# Reading a minibinder interface, one mutant at a time

The surface covered by this binder combines a helix, neighboring strands and connecting loops, with acidic side chains lying beside hydrophobic ones. It belongs to the target, a DUF6894 domain-containing protein from Pseudomonadota.

Target sequence: MPMLYFFNIIEGSVEIPDPEGTDLPSWEAAQEEAAAVVRELSREFPGRFGSRSVLEVVTGCGRRVMALPIRGHWYSLT

The binder is a helical miniprotein of 77 residues.

Starting sequence: NEEERRRRFSAILKEIRPVLEDVARRTGADAAIVKAAGEKLMDKYGLTKRQQRIVRALAQIVLDYVRRLLRAARGGQ

Backbone model:
Amino acid sequence: MPMLYFFNIIEGSVEIPDPEGTDLPSWEAAQEEAAAVVRELSREFPGRFGSRSVLEVVTGCGRRVMALPIRGHWYSLT
Amino acid sequence: NEEERRRRFSAILKEIRPVLEDVARRTGADAAIVKAAGEKLMDKYGLTKRQQRIVRALAQIVLDYVRRLLRAARGGQ
């Protein structure tokens, strides 16, 4: 479903909202973008985000459609 | 190519971080001022929306770090 997706970073009391969002053609495209953001965060800031941190994806109508752990891919293999 | 773009962005972040740290230290870690400085740096470097999200994370990381330093300087908070 094409719409505006907002990619918010959440870790405990720290919330980093996405003020602009990104127009994407589908949920799958939003998932790919979310995964890319998580990879970049893990790569650029190793060790800064705890295991409970997530990238939250919210639509323009306010519906939360996914949340990805930021700790990165190896952590999710356990 | 993709790897070179990634390396260039990492270098940009290394330039941005000390600027944001300095702004945070000079303003007592004022969130609005530090975040506004981050937005100006995004424009300066012509960053993509994905890269802008990474810079917003850096700005918050810098705010958190400087706030801890300021608390420590006040004698054992």
């Amino acid at each position: 479903m094409p719409m505006l997706y907002f990619f918010n970073i959440i870790e405990g009391s720290v919330e980093i909202p996405d003020p602009e969002g990104t127009d994407l053609p589908s949920w799958e495209a939003a998932q790919e973008e979310a995964a890319a953001v998580v990879r970049e965060l893990s790569r650029e800031f190793p060790g800064r985000f705890g295991s409970r941190s997530v990238l939250e994806v919210v639509t323009g109508c306010g519906r939360r459609v996914m949340a990805l752990p930021i700790r990165g891919h190896w952590y999710s293999l356990t | 190519n993709e790897e070179e773009r990634r390396r260039r962005f990492s270098a940009i972040l290394k330039e941005i971080r000390p600027v944001l740290e300095d702004v945070a230290r000079r303003t007592g870690a004022d969130a609005a001022i530090v975040k506004a400085a981050g937005e100006k740096l995004m424009d300066k470097y012509g960053l993509t929306k994905r890269q802008q999200r990474i810079v917003r994370a850096l700005a918050q990381i810098v705010l958190d770090y400087v706030r801890r330093l300021l608390r420590a300087a006040r004698g054992g908070q």

All structures and binding changes here are computed, and none has been confirmed by measurement. Each mutant is made from, and compared with, the parent sequence, meaning the best design so far. Mutations always belong to the binder, and target residues are identified as such.

## 1. L58Y and I61W

Against the parent sequence, the L58Y/I61W mutant loses heavily on predicted affinity. Both positions lie in helix 3 and rest against target F45. Tyrosine keeps that contact, while tryptophan keeps target F45 and R48, adds F49 and hydrogen-bonds to E11. Extra contacts bring no reward here, perhaps because the larger rings fit awkwardly.

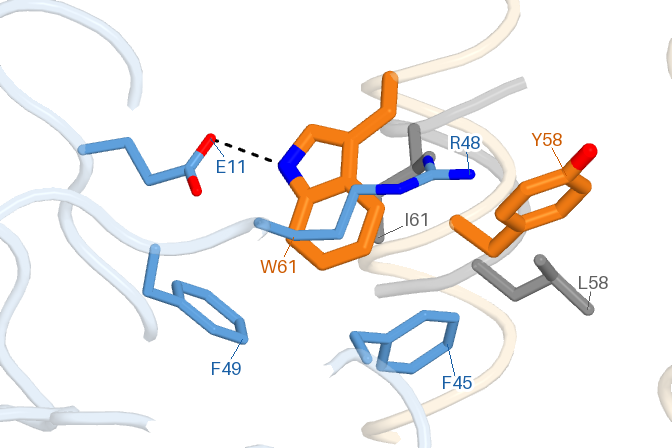
I61W and L58Y near target E11, F45, R48 and F49, with old side chains gray, new ones orange and target residues blue. These views use one predicted model apiece and draw its polar contacts as dashes; the text counts only contacts that most of the models share.

## 2. R50F and I61E

With R50F and I61E, the modelled binder holds the target less firmly. In helix 3, phenylalanine trades R50's salt bridge to target E33 for broader packing on A36, V37 and E40. Glutamate at 61 only grazes target F45 and R48, although binder A57 now meets F45. Either the lost bridge or the lost hydrophobic cover could be responsible.

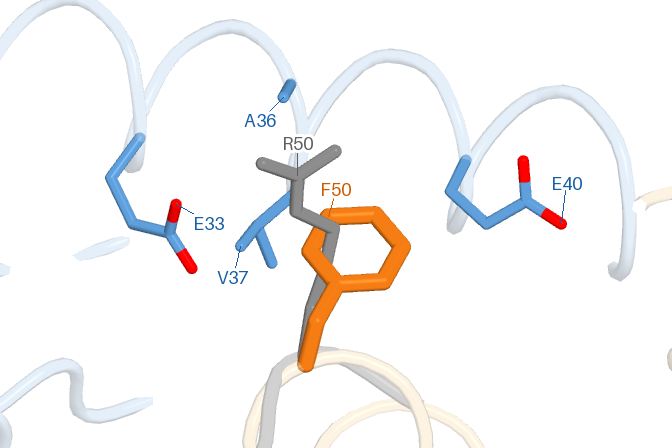
R50F beside target E33, A36, V37 and E40.

## 3. A57V and I61V

A57V with I61V is expected to weaken binding greatly. A57, in helix 3, sits just within reach of a hydrophobic patch, and valine presses against target I16, L41, F45 and F49. The shorter residue at 61 loses target R48. The apparent space around alanine may be too tight for a branched side chain.

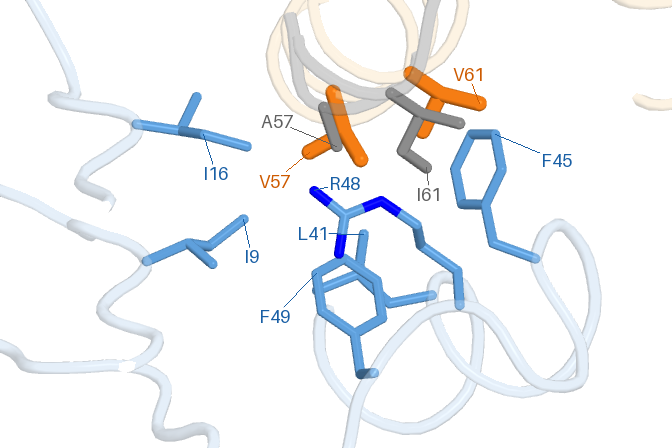
A57V and I61V among target I9, I16, L41, F45, R48 and F49.

## 4. Q52L and D64I

The Q52L/D64I mutant falls far behind its parent in predicted affinity. Leucine gives up Q52's faint touch on target E20, and isoleucine reaches target V14, where D64 had no stable partner. These small contact changes along helix 3 do not explain so large a loss.

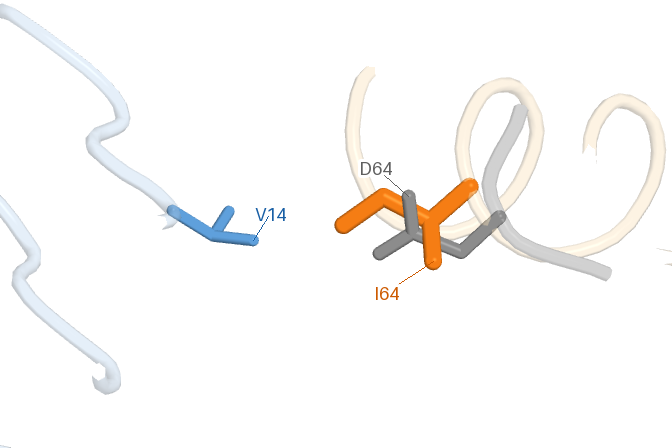
D64I next to target V14.

## 5. R17W, K49L and L58Y

Carrying R17W, K49L and L58Y, the binder is predicted to grip much less firmly. No reliable bound structure emerges, leaving only the old contacts to interpret. R17, in helix 1, has no lasting partner, but K49, in helix 3, donates a hydrogen bond to the target's G21 backbone, which leucine's side chain cannot do. L58Y again enlarges a neighbor of target F45.

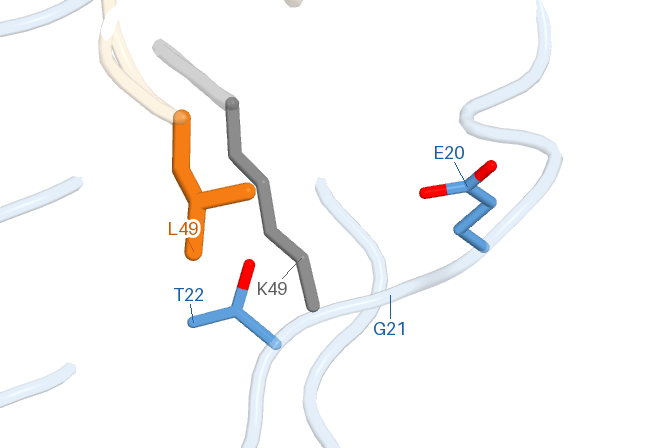
K49L by target E20, G21 and T22.

## 6. S10D, L13F and I54V

Together, S10D, L13F and I54V should weaken binding sharply, the calculations suggest. In helix 1, aspartate replaces serine's hydrogen bond to target E44 with a like-charge encounter, though it pairs with target R43. Position 13 shifts its packing from target E44 to F45. In helix 3, valine loses I54's contacts with target E40 and L41. Repulsion and thinner packing may both contribute.

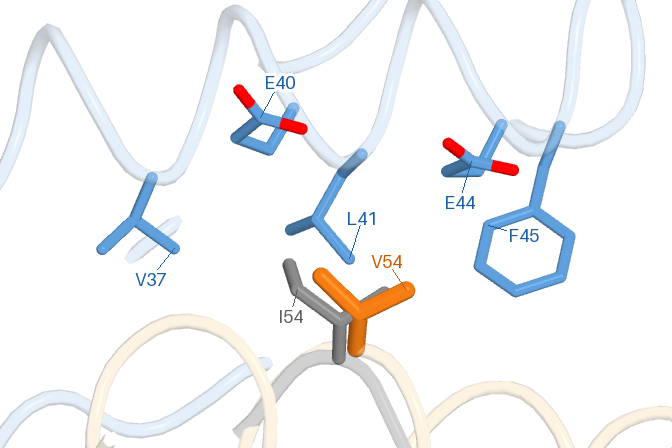
I54V facing target V37, E40, L41, E44 and F45.

## 7. R50L, R53W and A57P

On predicted affinity, R50L/R53W/A57P loses by a wide margin. The model cannot place this mutant with confidence. In the parent, both arginines pair with target E33, and R53 also engages target F7, D18 and T22. The replacements cannot form salt bridges, and proline, lacking a backbone NH, may distort helix 3.

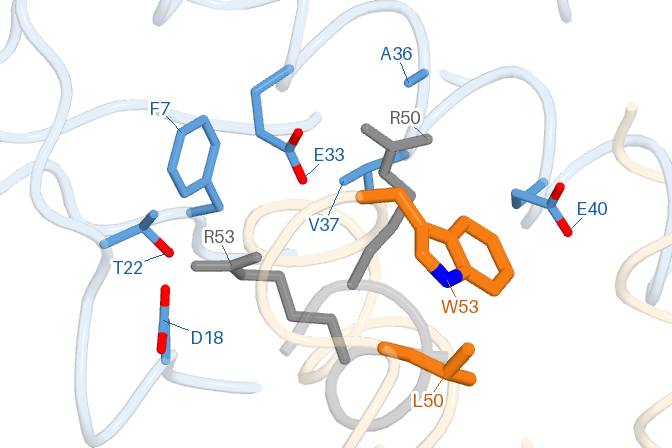
R53W and R50L, laid onto the earlier design's pose, near target F7, D18, T22 and E33.

## 8. L13E, I54L and R56E

With L13E, I54L and R56E, the computed hold on the target is much looser. The bound arrangement is uncertain. Glutamates replace residues that lay against target E44 and P19, plausibly inviting repulsion from this acidic surface. Leucine preserves the hydrophobicity of position 54 but changes its shape.

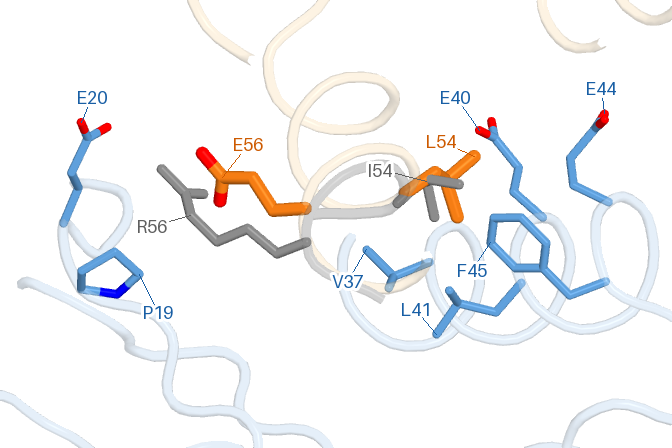
I54L and R56E with target P19, E20, E40, L41, E44 and F45.

## 9. R53N, I54S and R56V

The combination of R53N, I54S and R56V is expected to weaken binding severely. Again, no dependable complex is modelled. Helix 3 loses positive charge, and serine is too small and polar to reproduce isoleucine's packing on target L41 and F45. The effects cannot be separated.

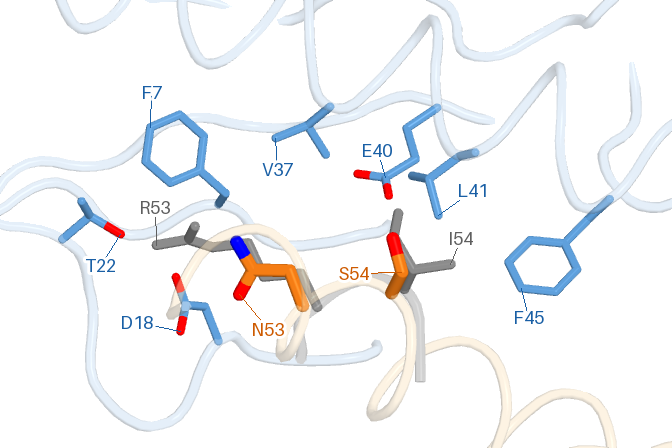
R53N and I54S near target F7, D18, T22, L41 and F45.

## 10. R17E, R50I and R56E

The R17E/R50I/R56E mutant trails the parent sequence badly in predicted affinity. Its placement is unresolved. Isoleucine cannot keep R50's bridge to target E33, and the charge reversals make the binder considerably less positive, probably a disadvantage opposite so many carboxylates.

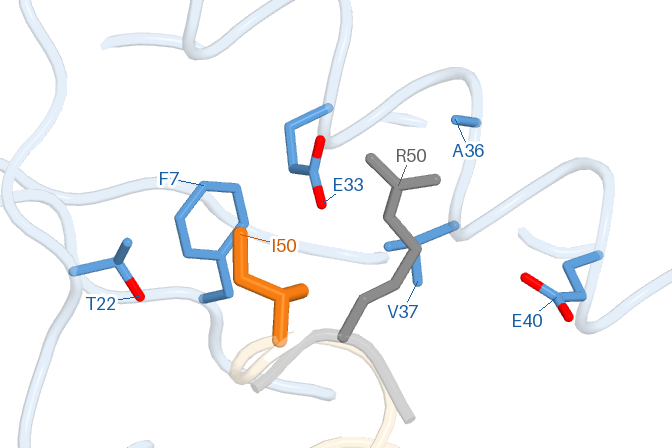
R50I among target E33, A36, V37 and E40.

## 11. R6V, F9A and I61M

With R6V, F9A and I61M, the binder is modelled as holding on far less tightly. Valine removes a like-charge pairing with target R43, methionine adds target F49 to its neighbors, and binder R50 gains a bridge to target E40. Alanine loses only F9's light touch on target E40 and E44. The contacts leave the drop unexplained, though F9 might support helix 1 within the binder.

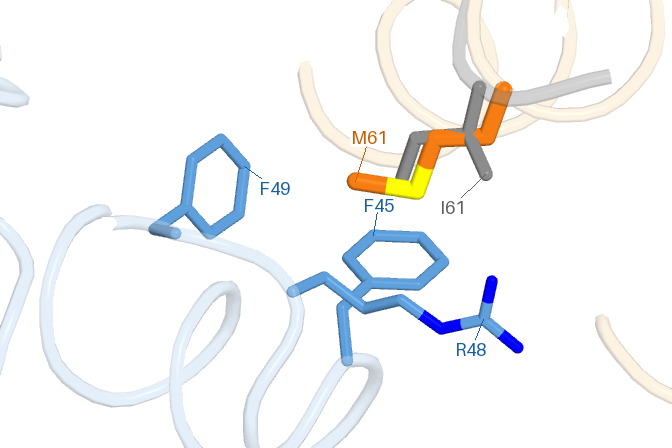
I61M against target F45, R48 and F49.

## 12. T48S and R53V

T48S with R53V is expected to improve binding. Position 48, in a loop, makes no lasting target contact either way. Valine surrenders R53's bridges to target D18 and E33 and its hydrogen bond to T22, merely brushing F7, I9, D18 and V37. Binder K49 exchanges its bond to target G21 for a bridge to E20, and binder R50 settles against target E33.

A compact nonpolar residue may suit this partly hydrophobic spot, but neither mutation is tested alone. Both enter the parent sequence.

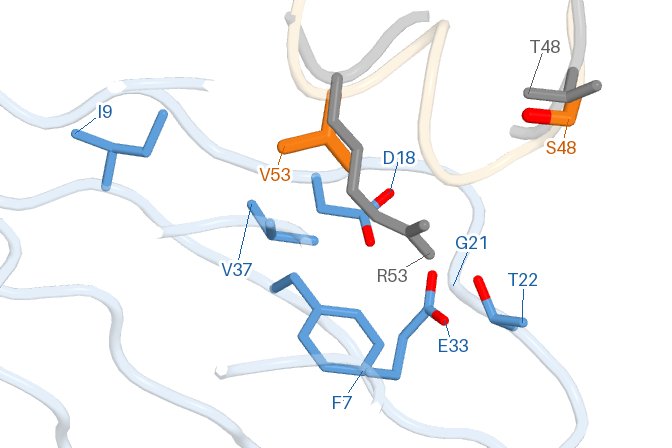
R53V and T48S with target F7, I9, D18, T22, E33 and V37.

## 13. E4A, Q51E and Q52K

Against the updated parent, E4A/Q51E/Q52K wins on predicted affinity. Positions 4 and 51 have no stable target partners before or after. Lysine turns Q52's glancing contact with target E20 into packing and a salt bridge. Binder K49 regains target G21, and binder R5 pairs with target E40, although binder E2 also approaches that acid. Better charge matching is a plausible explanation, and all three mutations carry forward.

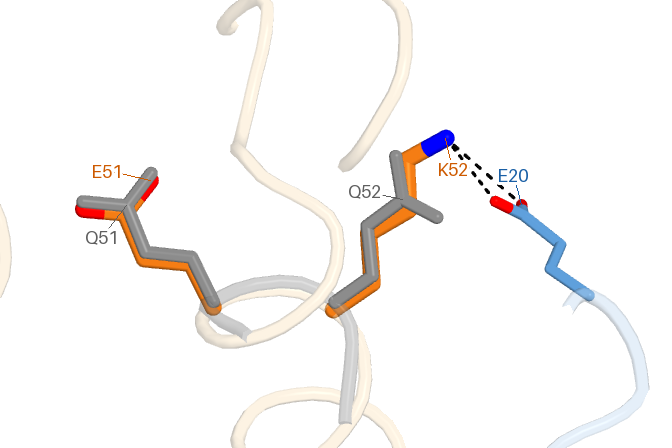
Q52K and Q51E near target E20.

## 14. S10T and R50G

With S10T and R50G, the predicted grip loosens. Threonine keeps the hydrogen bond to target E44 and adds packing, while binder V53 closes on target V37. Glycine, however, forfeits R50's bridge to target E33 and its contact with A36. That loss, with glycine's poor helix propensity, seems the likelier cause.

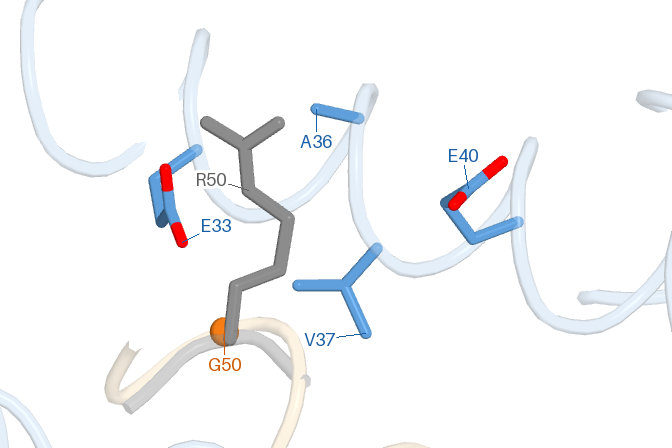
R50G opposite target E33, A36, V37 and E40.

## 15. R5Q and L13H

R5Q plus L13H is predicted to weaken binding. Histidine retains leucine's packing on target E44, hydrogen-bonds to it and reaches F45. Glutamine escapes R5's like-charge approach to target R43 but abandons the bridge to E40. That bridge may be worth more to helix 1 than the new contacts.

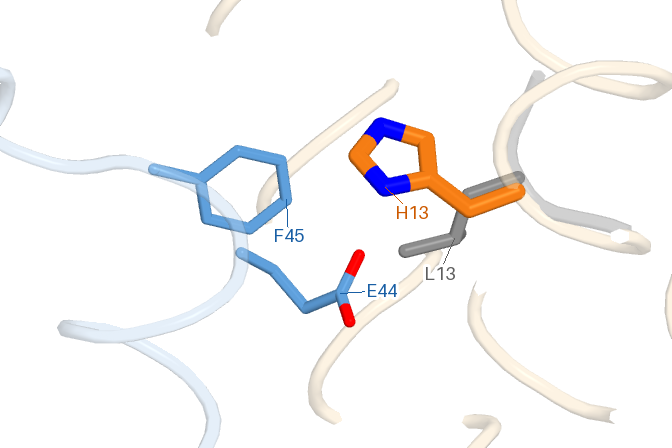
L13H beside target E44 and F45.

## 16. F9Y, S10N and K52T

The F9Y/S10N/K52T mutant is a distant second to its parent in computed affinity. No trustworthy binding geometry is found. Threonine cannot supply K52's bridge to target E20, and the larger side chains at 9 and 10 might disturb the fit around target E44.

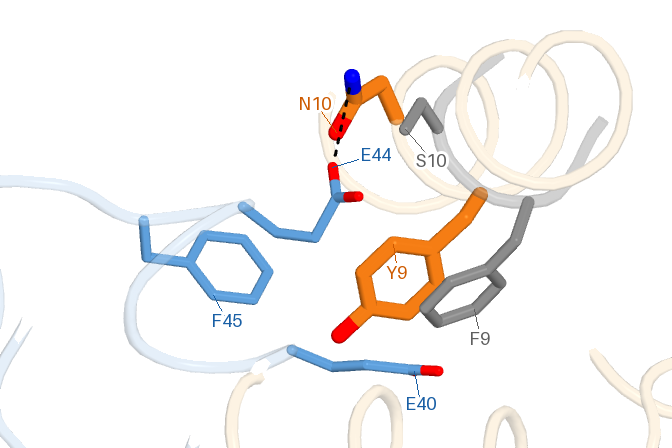
F9Y and S10N by target E40, E44 and F45.

## 17. K52Q and L58V

Given K52Q and L58V, the binder is expected to hold the target much less firmly. Restoring glutamine reduces the bridge with target E20 to a faint touch, and binder K49 loses target G21. Valine still meets target F45. The result fits a useful role for K52, although shortening position 58 could also matter.

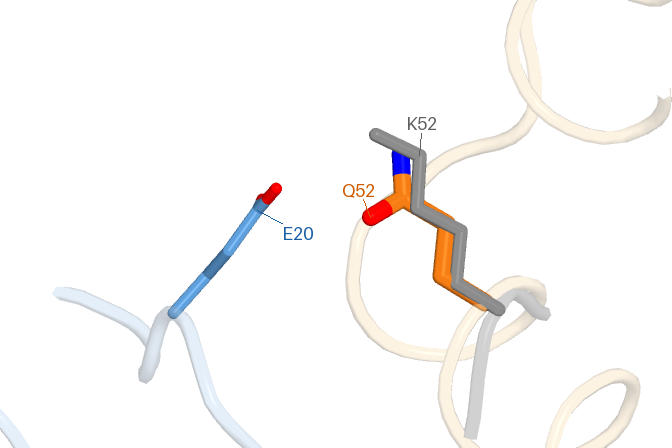
K52Q next to target E20.

## 18. F9D and V53K

F9D with V53K is expected to weaken binding substantially. Aspartate puts negative charge beside target E40, and binder R5's bridge to that residue disappears. Lysine packs against target F7 and V37, closer than valine did, and hydrogen-bonds to T22, but forms no salt bridge. Repulsion and a partly buried, unpaired charge are both possible costs.

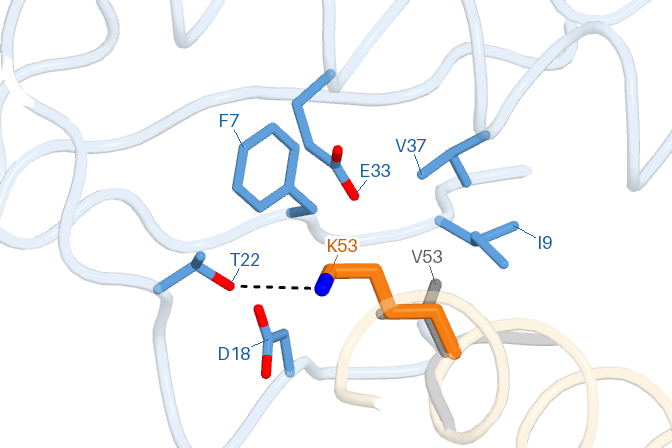
V53K among target F7, I9, D18, T22, E33 and V37.

## 19. R6K and E39D

The R6K/E39D mutant roughly ties with its parent on predicted affinity. Lysine remains near target R43 and adds packing on E40, while the shorter aspartate in helix 2 withdraws from target E20. Bridges appear from binder E3 to target R43 and from binder R50 to target E40, without a clear benefit. The parent sequence stands.

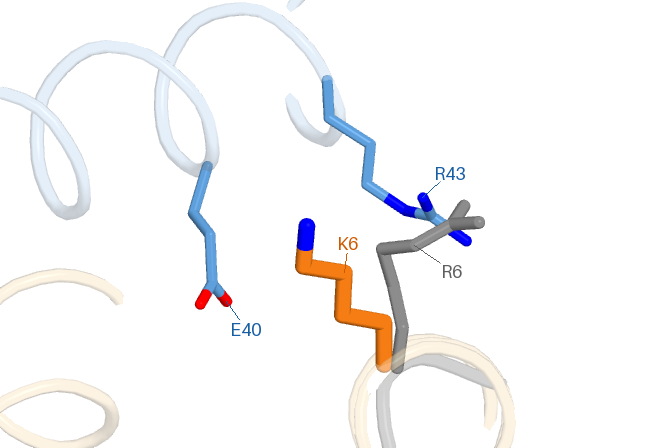
R6K alongside target E40 and R43.

## What this target wants from a binder

The best design overall is mutant 13, which carries E4A, T48S, Q51E, Q52K and R53V. It is predicted to bind far better than the starting design, with a confidently modelled interface.

Final sequence: NEEARRRRFSAILKEIRPVLEDVARRTGADAAIVKAAGEKLMDKYGLSKREKVIVRALAQIVLDYVRRLLRAARGGQ

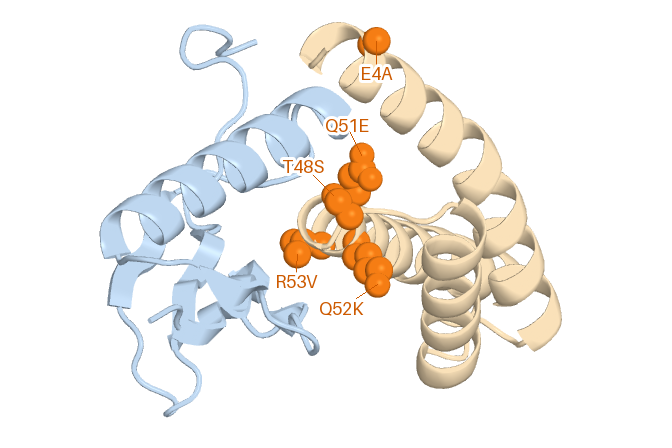
The final complex, with the target pale blue, the binder pale orange and side chains changed from the start as orange spheres.

The predictions favor an interface carried by helix 3. Medium-sized aliphatic residues, binder I54, L58 and I61, surround target F45, with small A57 and V53 alongside and Q60 against target V14 and I16.

Around this core, they favor positive side chains facing the target's acids: K49 and K52 at target E20, R56 at D18 and E20, and R50 at E33. Binder D64 supplies the opposite charge for target R48. From helix 1, R5 pairs with target E40, while polar S10 and hydrophobic L13 meet target E44.

The models argue against adding acids near target E40, E44 or the loop holding E20, resizing the residues around F45, or putting proline or glycine into helix 3. Since every mutant combines mutations, these preferences remain inferences, and a longer set of contacts is no guarantee of better predicted binding.